Substitutions in a nanobody designed against a bacterial plasmid stabilization system protein

The target was a bacterial plasmid stabilization system protein, or possibly one domain of it: MLNLTFHPDLSQEIKSSYDWYQLQAKGLGDDFIKELEPAFKTILALPRTWPKFGANHHRFLLSRFPFSVIYQVHSDNLYVIAIMHNSKNPGYWLKRG

The starting nanobody, numbered sequentially rather than by an antibody scheme, was: EVQLVESGGGLVRAGGSLRLSCAASLRPLEFRLSTMGWFRQDPGKEREFVAAIIVLADTTSYPDSVKGRFTISKDNARNAVYLQMNNLKPEDTAVYYCAVSLGISASEESFKYWGQGTQVTVSS

The predicted pose of the binder on its target:
Amino acid sequence: MLNLTFHPDLSQEIKSSYDWYQLQAKGLGDDFIKELEPAFKTILALPRTWPKFGANHHRFLLSRFPFSVIYQVHSDNLYVIAIMHNSKNPGYWLKRG
Amino acid sequence: EVQLVESGGGLVRAGGSLRLSCAASLRPLEFRLSTMGWFRQDPGKEREFVAAIIVLADTTSYPDSVKGRFTISKDNARNAVYLQMNNLKPEDTAVYYCAVSLGISASEESFKYWGQGTQVTVSS
């Protein structure tokens, strides 16, 4: 089973998106967070199935929220690079991986 | 300040089971974005990693010494984690500490907040 690891900037990325959704509607940020756990489990179950995004990355689209999990697959490690809003330019995370 | 309250320690015979609990004084989002861990220490020895859970991903890790016998789990509603310890051996005797890292990176050095510990004693 691949080890799941995260870039250290992800905690602040997630918090920023959570706070924005909570300002839009009570509980909406909670719904955003709740979608992330099953997304990681789905990716871990089938790590190479999801579309490539650039040369060395994969992109898993969330179903309810316009965000993507950007990750790399290494021989024994699944490394989550970003949880990116789909409208953002990917350049901000290219240095992470 | 983050407070961690452990409970569930005690005396048990070899082969027995115990369940440790740790409640964290975190806001719900802080708990979701944390990594929780259990460590143990005998007097005069270095602390030993026992279990960790990345709360956001529900992913767990264990050293070989406890893998298959110990299970860490979480309760998002209570901001709590548990350590189920099965098939206990005298070598598991130690003070067990709950610890938290306020981030989803799980290096041992990132665990900055620690409980006071709970004694587990496994008799022959």

All structures and outcomes came from computational predictions of the interface, and none was confirmed by experiment.

1. The starting nanobody served as the first template, and its CDR2 residue Asp58 was changed to Ser. The aspartate had formed a salt bridge with target Lys41 while lying against the similarly charged Glu37. The mutant came out about level in the prediction, and the template was kept. Ser58 hydrogen-bonded to Glu37 but no longer reached Lys41, so relief from charge repulsion may have offset the lost salt bridge.

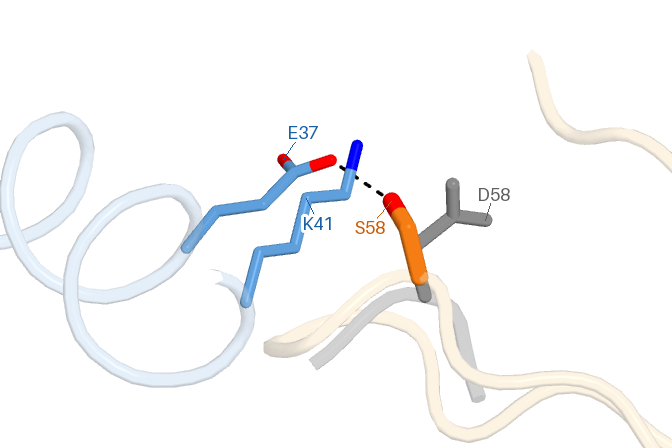
Binder Asp58 to Ser beside target Glu37 and Lys41, with the old side chain in gray, the new one in orange and target residues in blue. In every panel, a dashed line is a polar contact in that particular model; the text follows the consensus of the predictions, so the two can differ.

2. The substitution Leu33 to Arg, in CDR1, replaced a side chain that had rested on target Ile14. The prediction put this mutant far behind the template, and it was set aside. No reliable bound arrangement emerged. A long, charged side chain was probably a poor partner for isoleucine, which offers nothing to compensate for burying a charge.

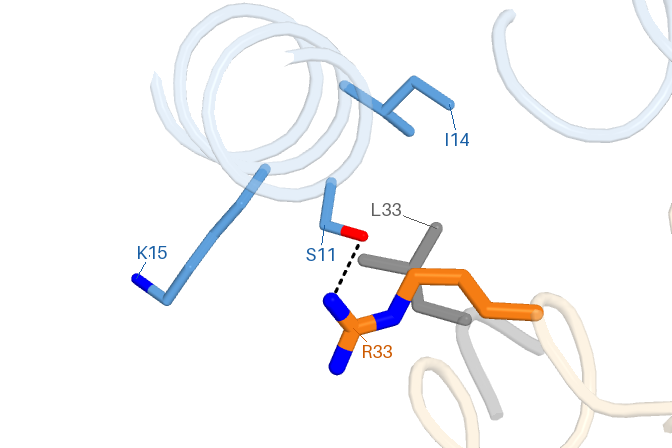
Binder Leu33 to Arg, with target Ser11, Ile14 and Lys15.

3. In CDR2, Ile54 to Leu shifted the branch point of a side chain that had lain against target Phe6. Mutant and template finished roughly even in the prediction, so isoleucine stayed. Leu54 still met Phe6, while binder Leu56 gained contact with Phe6 and binder Ile104 with target Ser11. These additions brought no evident advantage, and either isomer seemed adequate beside the aromatic ring.

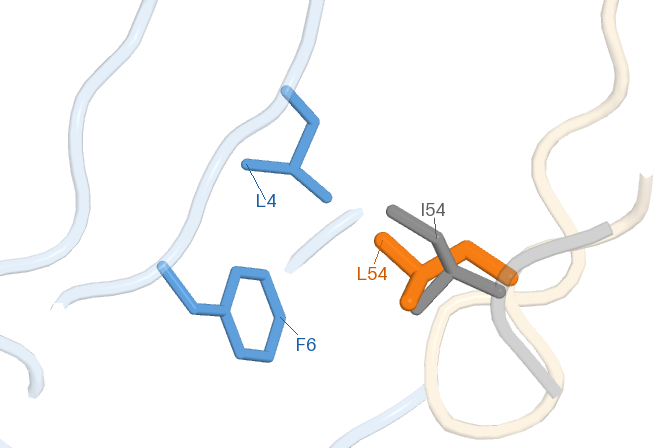
Binder Ile54 to Leu, with target Leu4 and Phe6.

4. Leu56 to Tyr placed a phenol ring in CDR2, where the leucine had nestled against target Leu36 and Phe40. This mutant came out far behind in the prediction and was dropped. Its position on the target was too uncertain for contacts to be assigned. The rigid, larger side chain may not have fitted the hydrophobic space along this target helix.

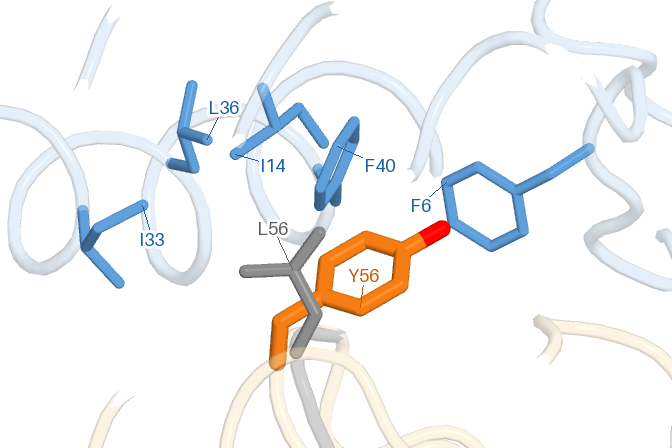
Binder Leu56 to Tyr, overlaid on the template's pose, with target Phe6, Ile14, Ile33, Leu36 and Phe40.

5. The CDR1 substitution Leu29 to Phe altered a residue in contact with target Lys15, Tyr18 and Ile33. In the prediction the mutant fell far behind, leaving the template unchanged. The nanobody could not be placed with confidence. Since phenylalanine is also hydrophobic, its bulk and flat shape were the likelier difficulty.

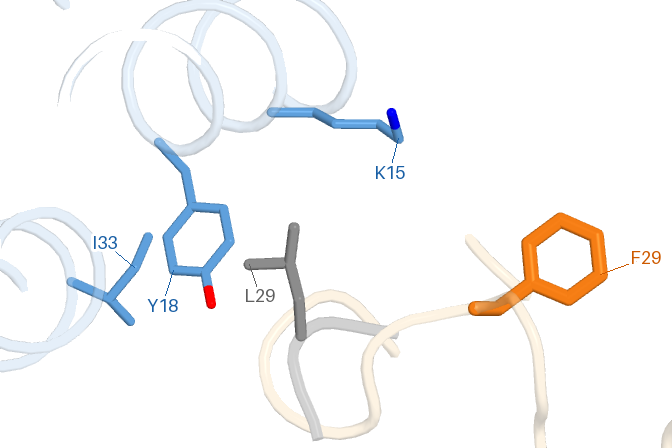
Binder Leu29 to Phe, overlaid on the template's pose, with target Lys15, Tyr18 and Ile33.

6. Ile104 to Leu exchanged one isomer for another in CDR3, at a position that had touched target Phe6. The mutant came out ahead in the prediction and became the template. Leu104 also lay against Phe6, so the contacts alone did not explain the gain. Branching farther from the backbone may have let the side chain settle more comfortably on the ring.

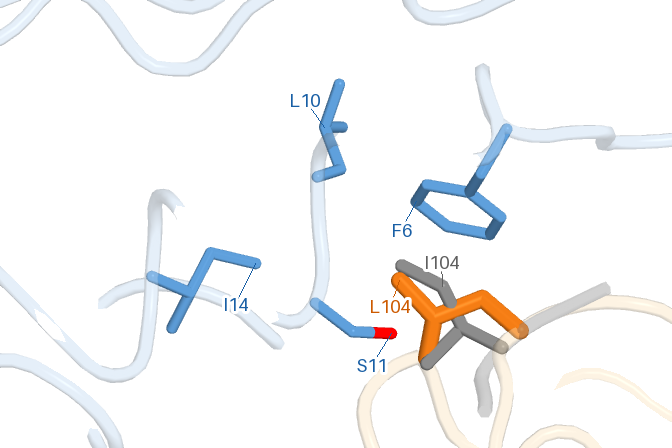
Binder Ile104 to Leu, with target Phe6, Leu10, Ser11 and Ile14.

7. Ala57 to Asn introduced an amide into CDR2, where the alanine methyl group had sat against target Phe6 and Phe40. The prediction left this mutant far behind the new template, and alanine was retained. No dependable model of the complex resulted. The space beside these aromatic rings was probably too tight for a larger residue, and burying a polar group may have added to the cost.

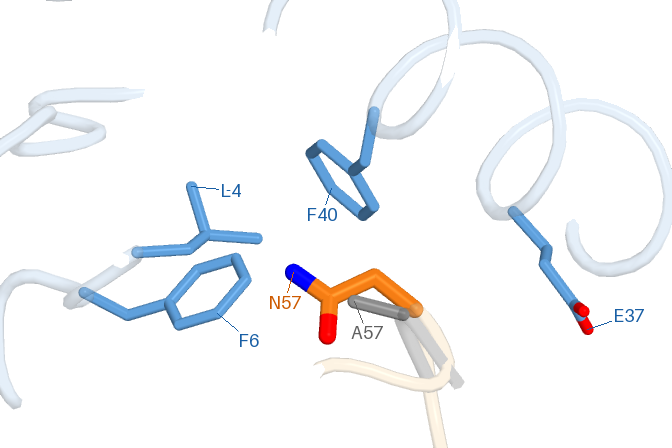
Binder Ala57 to Asn, overlaid on the template's pose, with target Leu4, Phe6, Glu37 and Phe40.

8. Leu29 to Ile reshaped the CDR1 side chain that had lain among target Lys15, Tyr18 and Ile33. This mutant moved ahead in the prediction, and the template now carried both Ile29 and Leu104. Ile29 kept the same partners, and binder Leu104 gained contact with target Leu10. Taken with the phenylalanine result, this suggested a site suited to a medium aliphatic residue, with isoleucine perhaps seating the binder more snugly.

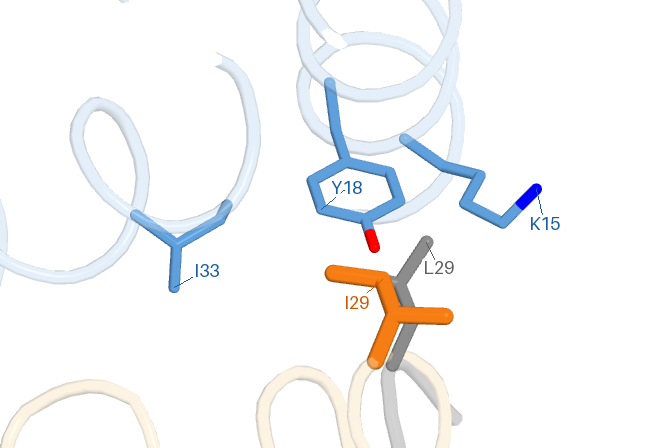
Binder Leu29 to Ile, with target Lys15, Tyr18 and Ile33.

9. Leu56 to Phe put an aromatic ring at the CDR2 position adjoining target Leu36 and Phe40. The mutant came out far behind in the prediction and was not kept. Phe56 retained those partners and also reached target Ile14, Ile33 and Glu37. Binder Arg32 left target Ile33 for a salt bridge with Glu37, and binder Leu33 gained a backbone hydrogen bond to target Ser11. Binder Ala57 lost Phe40, while the charge of binder Asp58 no longer lay near Glu37. Despite the added contacts, the ring probably wedged its neighbors out of a better fit.

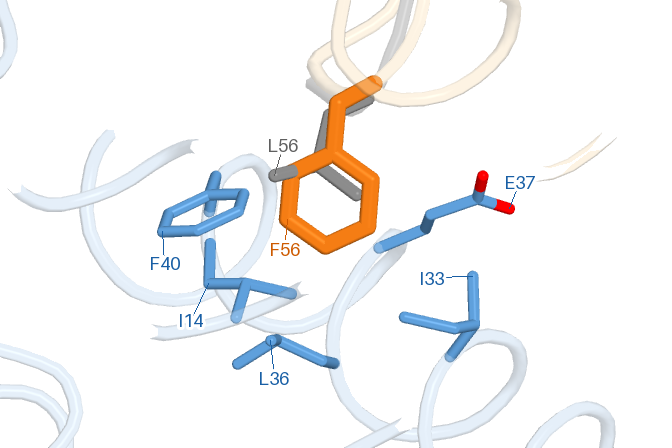
Binder Leu56 to Phe, with target Ile14, Ile33, Leu36, Glu37 and Phe40.

10. In CDR3, Leu102 to Met replaced a residue that had only grazed target Ser11. The prediction placed the mutant about level with the template, which was retained. Met102 made the same marginal contact, suggesting that this side chain lay too far toward the edge of the interface for its flexibility to matter.

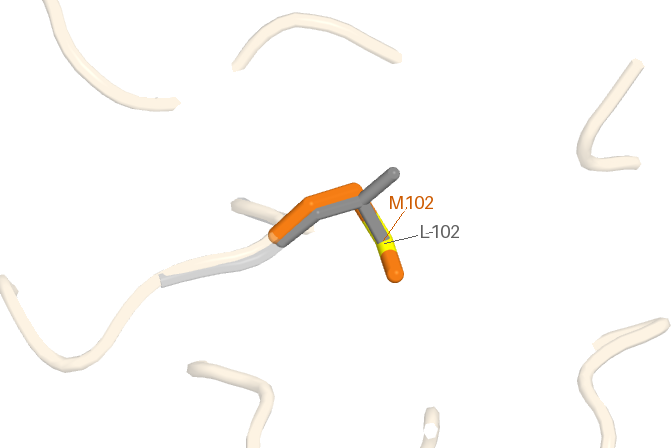
Binder Leu102 to Met, with no target residue near enough to be drawn.

11. Gly103 to His added a side chain at a CDR3 position that had made only faint contact with target Ser11. The mutant came out behind in the prediction, so glycine remained. His103 likewise just brushed Ser11, and neighboring binder Leu104 lost contact with target Leu10. Glycine may have allowed a loop conformation that presented Leu104 to the target.

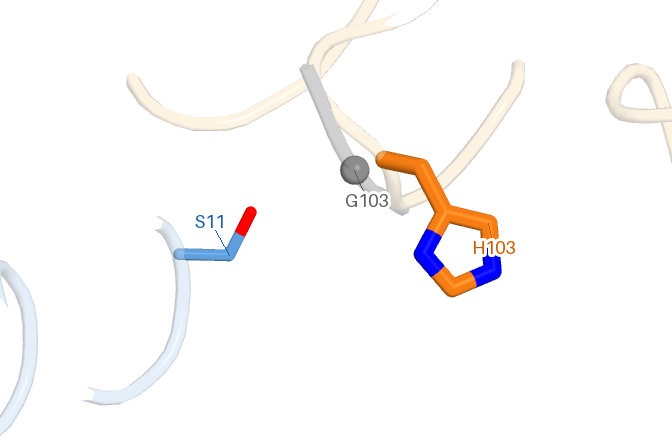
Binder Gly103 to His, with target Ser11.

12. Leu56 to Trp brought an indole ring to the CDR2 site where leucine had met target Leu36 and Phe40. This mutant trailed far behind in the prediction and was discarded. It yielded no trustworthy placement on the target. Tyrosine, phenylalanine and tryptophan had all fared poorly here despite their differing polarity, which pointed to size and shape as the constraint.

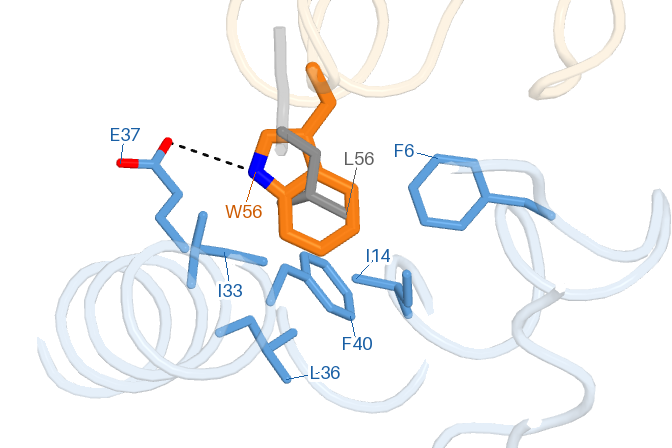
Binder Leu56 to Trp, with target Phe6, Ile14, Ile33, Leu36, Glu37 and Phe40.

13. The CDR3 substitution Leu104 to Trp enlarged a residue that, in the current template, touched target Phe6, Leu10 and Ser11. The prediction put the mutant far behind, and leucine was kept. Trp104 held those contacts and extended to target Ile14. However, binder Arg32 came away from target Ile33, and binder Asp58 no longer rested against target Glu37 and Lys41. The indole probably propped the nanobody away from the helix bearing those residues.

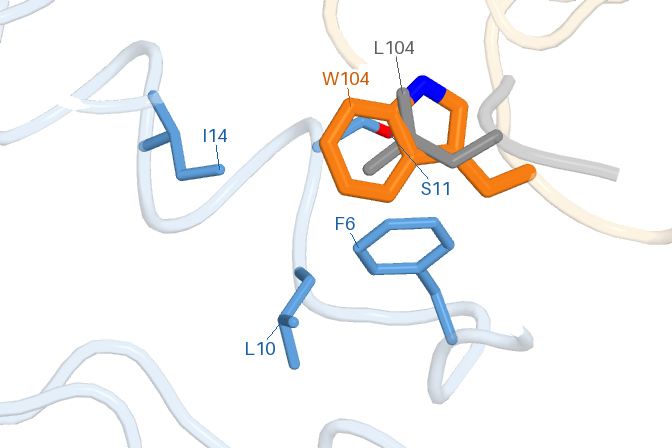
Binder Leu104 to Trp, with target Phe6, Leu10, Ser11 and Ile14.

14. Ala57 to Trp changed the CDR2 residue that had been tucked against target Phe6 and Phe40. In the prediction this mutant finished far behind, and the template stood. Trp57 touched both rings as well as target Leu4 and Glu37, and binder Glu30 gained contact with target Lys15. Meanwhile binder Leu56 lost target Leu36, and binder Asp58 moved off Glu37. Making room for tryptophan apparently displaced the adjacent CDR2 residues.

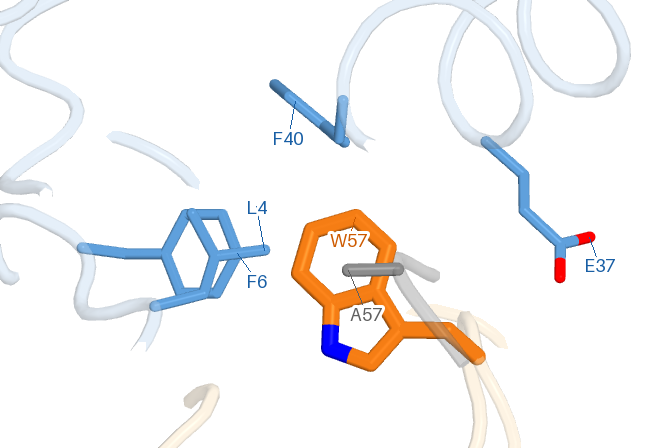
Binder Ala57 to Trp, with target Leu4, Phe6, Glu37 and Phe40.

15. Leu104 to Ile restored the original CDR3 residue, now alongside binder Ile29, where leucine had contacted target Phe6, Leu10 and Ser11. The reversion came out behind in the prediction and was not adopted. Ile104 lay against Phe6 and Leu10 and made a backbone hydrogen bond to Ser11, while binder Asp58 lost its close packing with target Lys41. The result agreed with mutant 6 and suggested that the shape of leucine suited this site in either background.

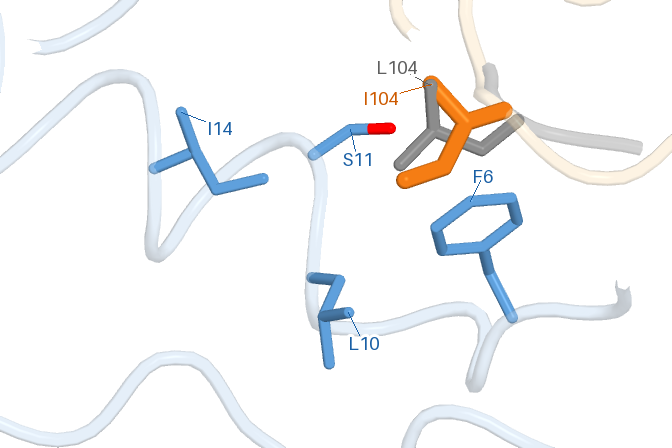
Binder Leu104 to Ile, with target Phe6, Leu10, Ser11 and Ile14.

16. Thr59 to Phe replaced a small polar CDR2 residue that had touched Leu4 on a target strand. The mutant came out ahead in the prediction and was carried forward as the template. Phe59 spanned target Asn3, Leu4 and the helical residue Leu44, although binder Ala57 lost target Phe6 and binder Leu104 lost target Leu10. There was seemingly room here for a ring to cover hydrophobic surface beyond the reach of threonine, outweighing those losses.

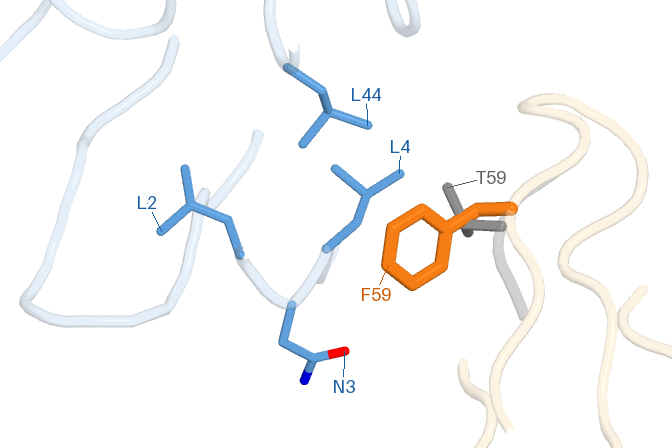
Binder Thr59 to Phe, with target Leu2, Asn3, Leu4 and Leu44.

17. Leu102 to Trp put a large aromatic group at the CDR3 position that had skimmed target Ser11. The prediction showed essentially no change from the template, and the substitution was not retained. Trp102 made no consistent contact with the target. Like methionine before it, it probably pointed away from the interface, where extra bulk made little difference.

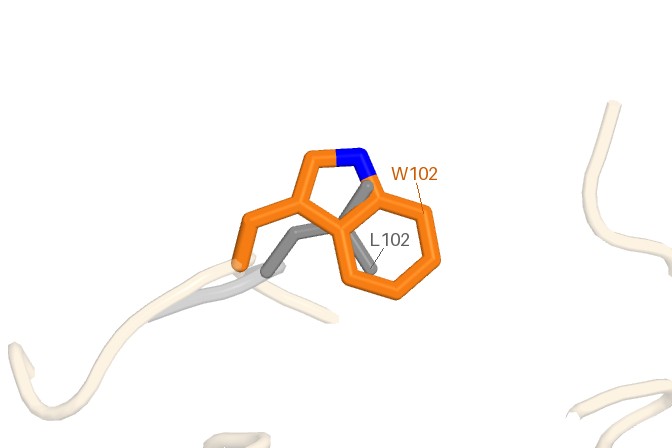
Binder Leu102 to Trp, with no target residue close enough to be shown.

18. In CDR2, Val55 to Ile lengthened a side chain that had scarcely reached target Glu37. The mutant ran about even with the template in the prediction, so valine stayed. Ile55 had no persistent partner on the target. Although it lay between binder Ile54 and Leu56, both interface residues, its side chain likely faced elsewhere.

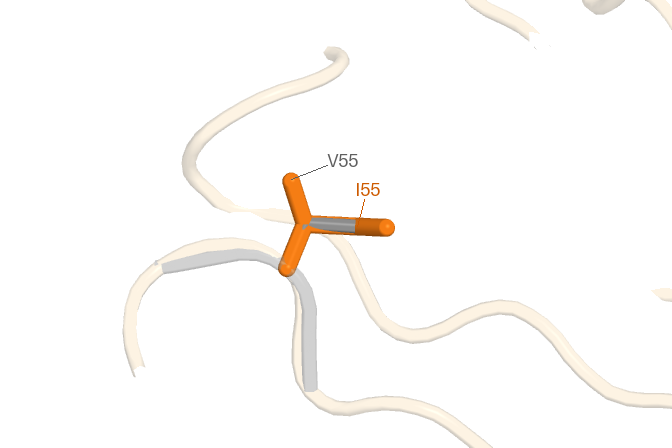
Binder Val55 to Ile, with no target residue near enough to be drawn.

19. Ala57 to Tyr replaced the CDR2 methyl group that, in this template, rested on target Phe40. The mutant came out far behind in the prediction and was set aside. Its binding geometry could not be assigned with confidence. Together with the asparagine and tryptophan results, this implied that position 57 had little room for anything much larger than alanine.

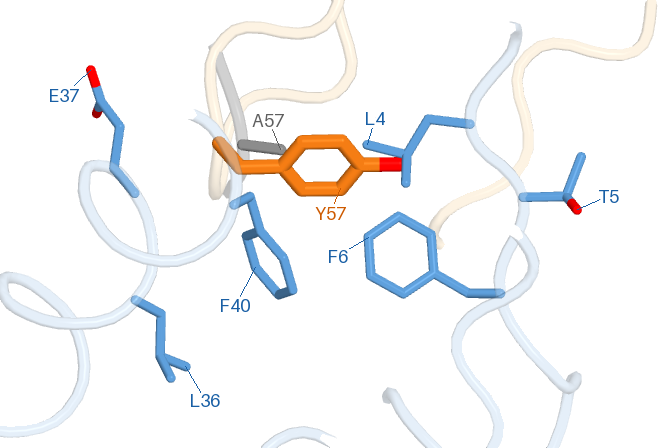
Binder Ala57 to Tyr, overlaid on the template's pose, with target Leu4, Thr5, Phe6, Leu36, Glu37 and Phe40.

The best design overall was mutant 16, which combined Leu29 to Ile, Thr59 to Phe and Ile104 to Leu. It came out far ahead of the starting nanobody in the prediction, and its interface was modelled with confidence. Its sequence was: EVQLVESGGGLVRAGGSLRLSCAASLRPIEFRLSTMGWFRQDPGKEREFVAAIIVLADFTSYPDSVKGRFTISKDNARNAVYLQMNNLKPEDTAVYYCAVSLGLSASEESFKYWGQGTQVTVSS

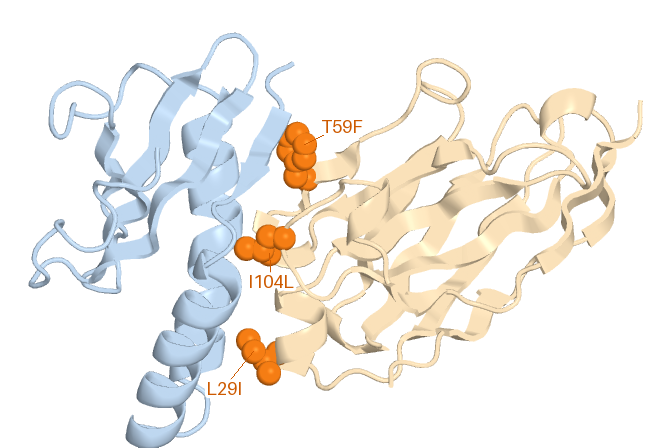
The whole final complex, with the target in pale blue, the binder in pale orange and the side chains that differ from the start as orange spheres.

Against this target, the predictions favored a largely hydrophobic interface with side chains closely matched to the available space. In CDR1, they favored isoleucine at binder position 29, against target Lys15, Tyr18 and Ile33, and leucine over arginine at binder position 33, against target Ile14 and Lys15. In CDR2, they accepted isoleucine or leucine at 54 on target Phe6, and preferred leucine at 56 on target Leu36 and Phe40, with a small alanine at 57 beside Phe40. Position 59 was the only tested site where an aromatic ring helped, covering target Asn3, Leu4 and Leu44. In CDR3, they favored leucine at 104, against target Phe6 and Ser11, preceded by glycine at 103.

Modelled salt bridges joined binder Asp58 to target Lys41 and binder framework Lys74 to target Glu37, although serine did about as well at 58 and Lys74 was never varied. Binder positions 55 and 102 were indifferent to the substitutions tried. The predictions argued against aromatic bulk at 29, 56 and 104, a positive charge at 33 and enlargement at 57. Where oversized side chains gained contacts of their own, other parts of the modelled interface lost theirs.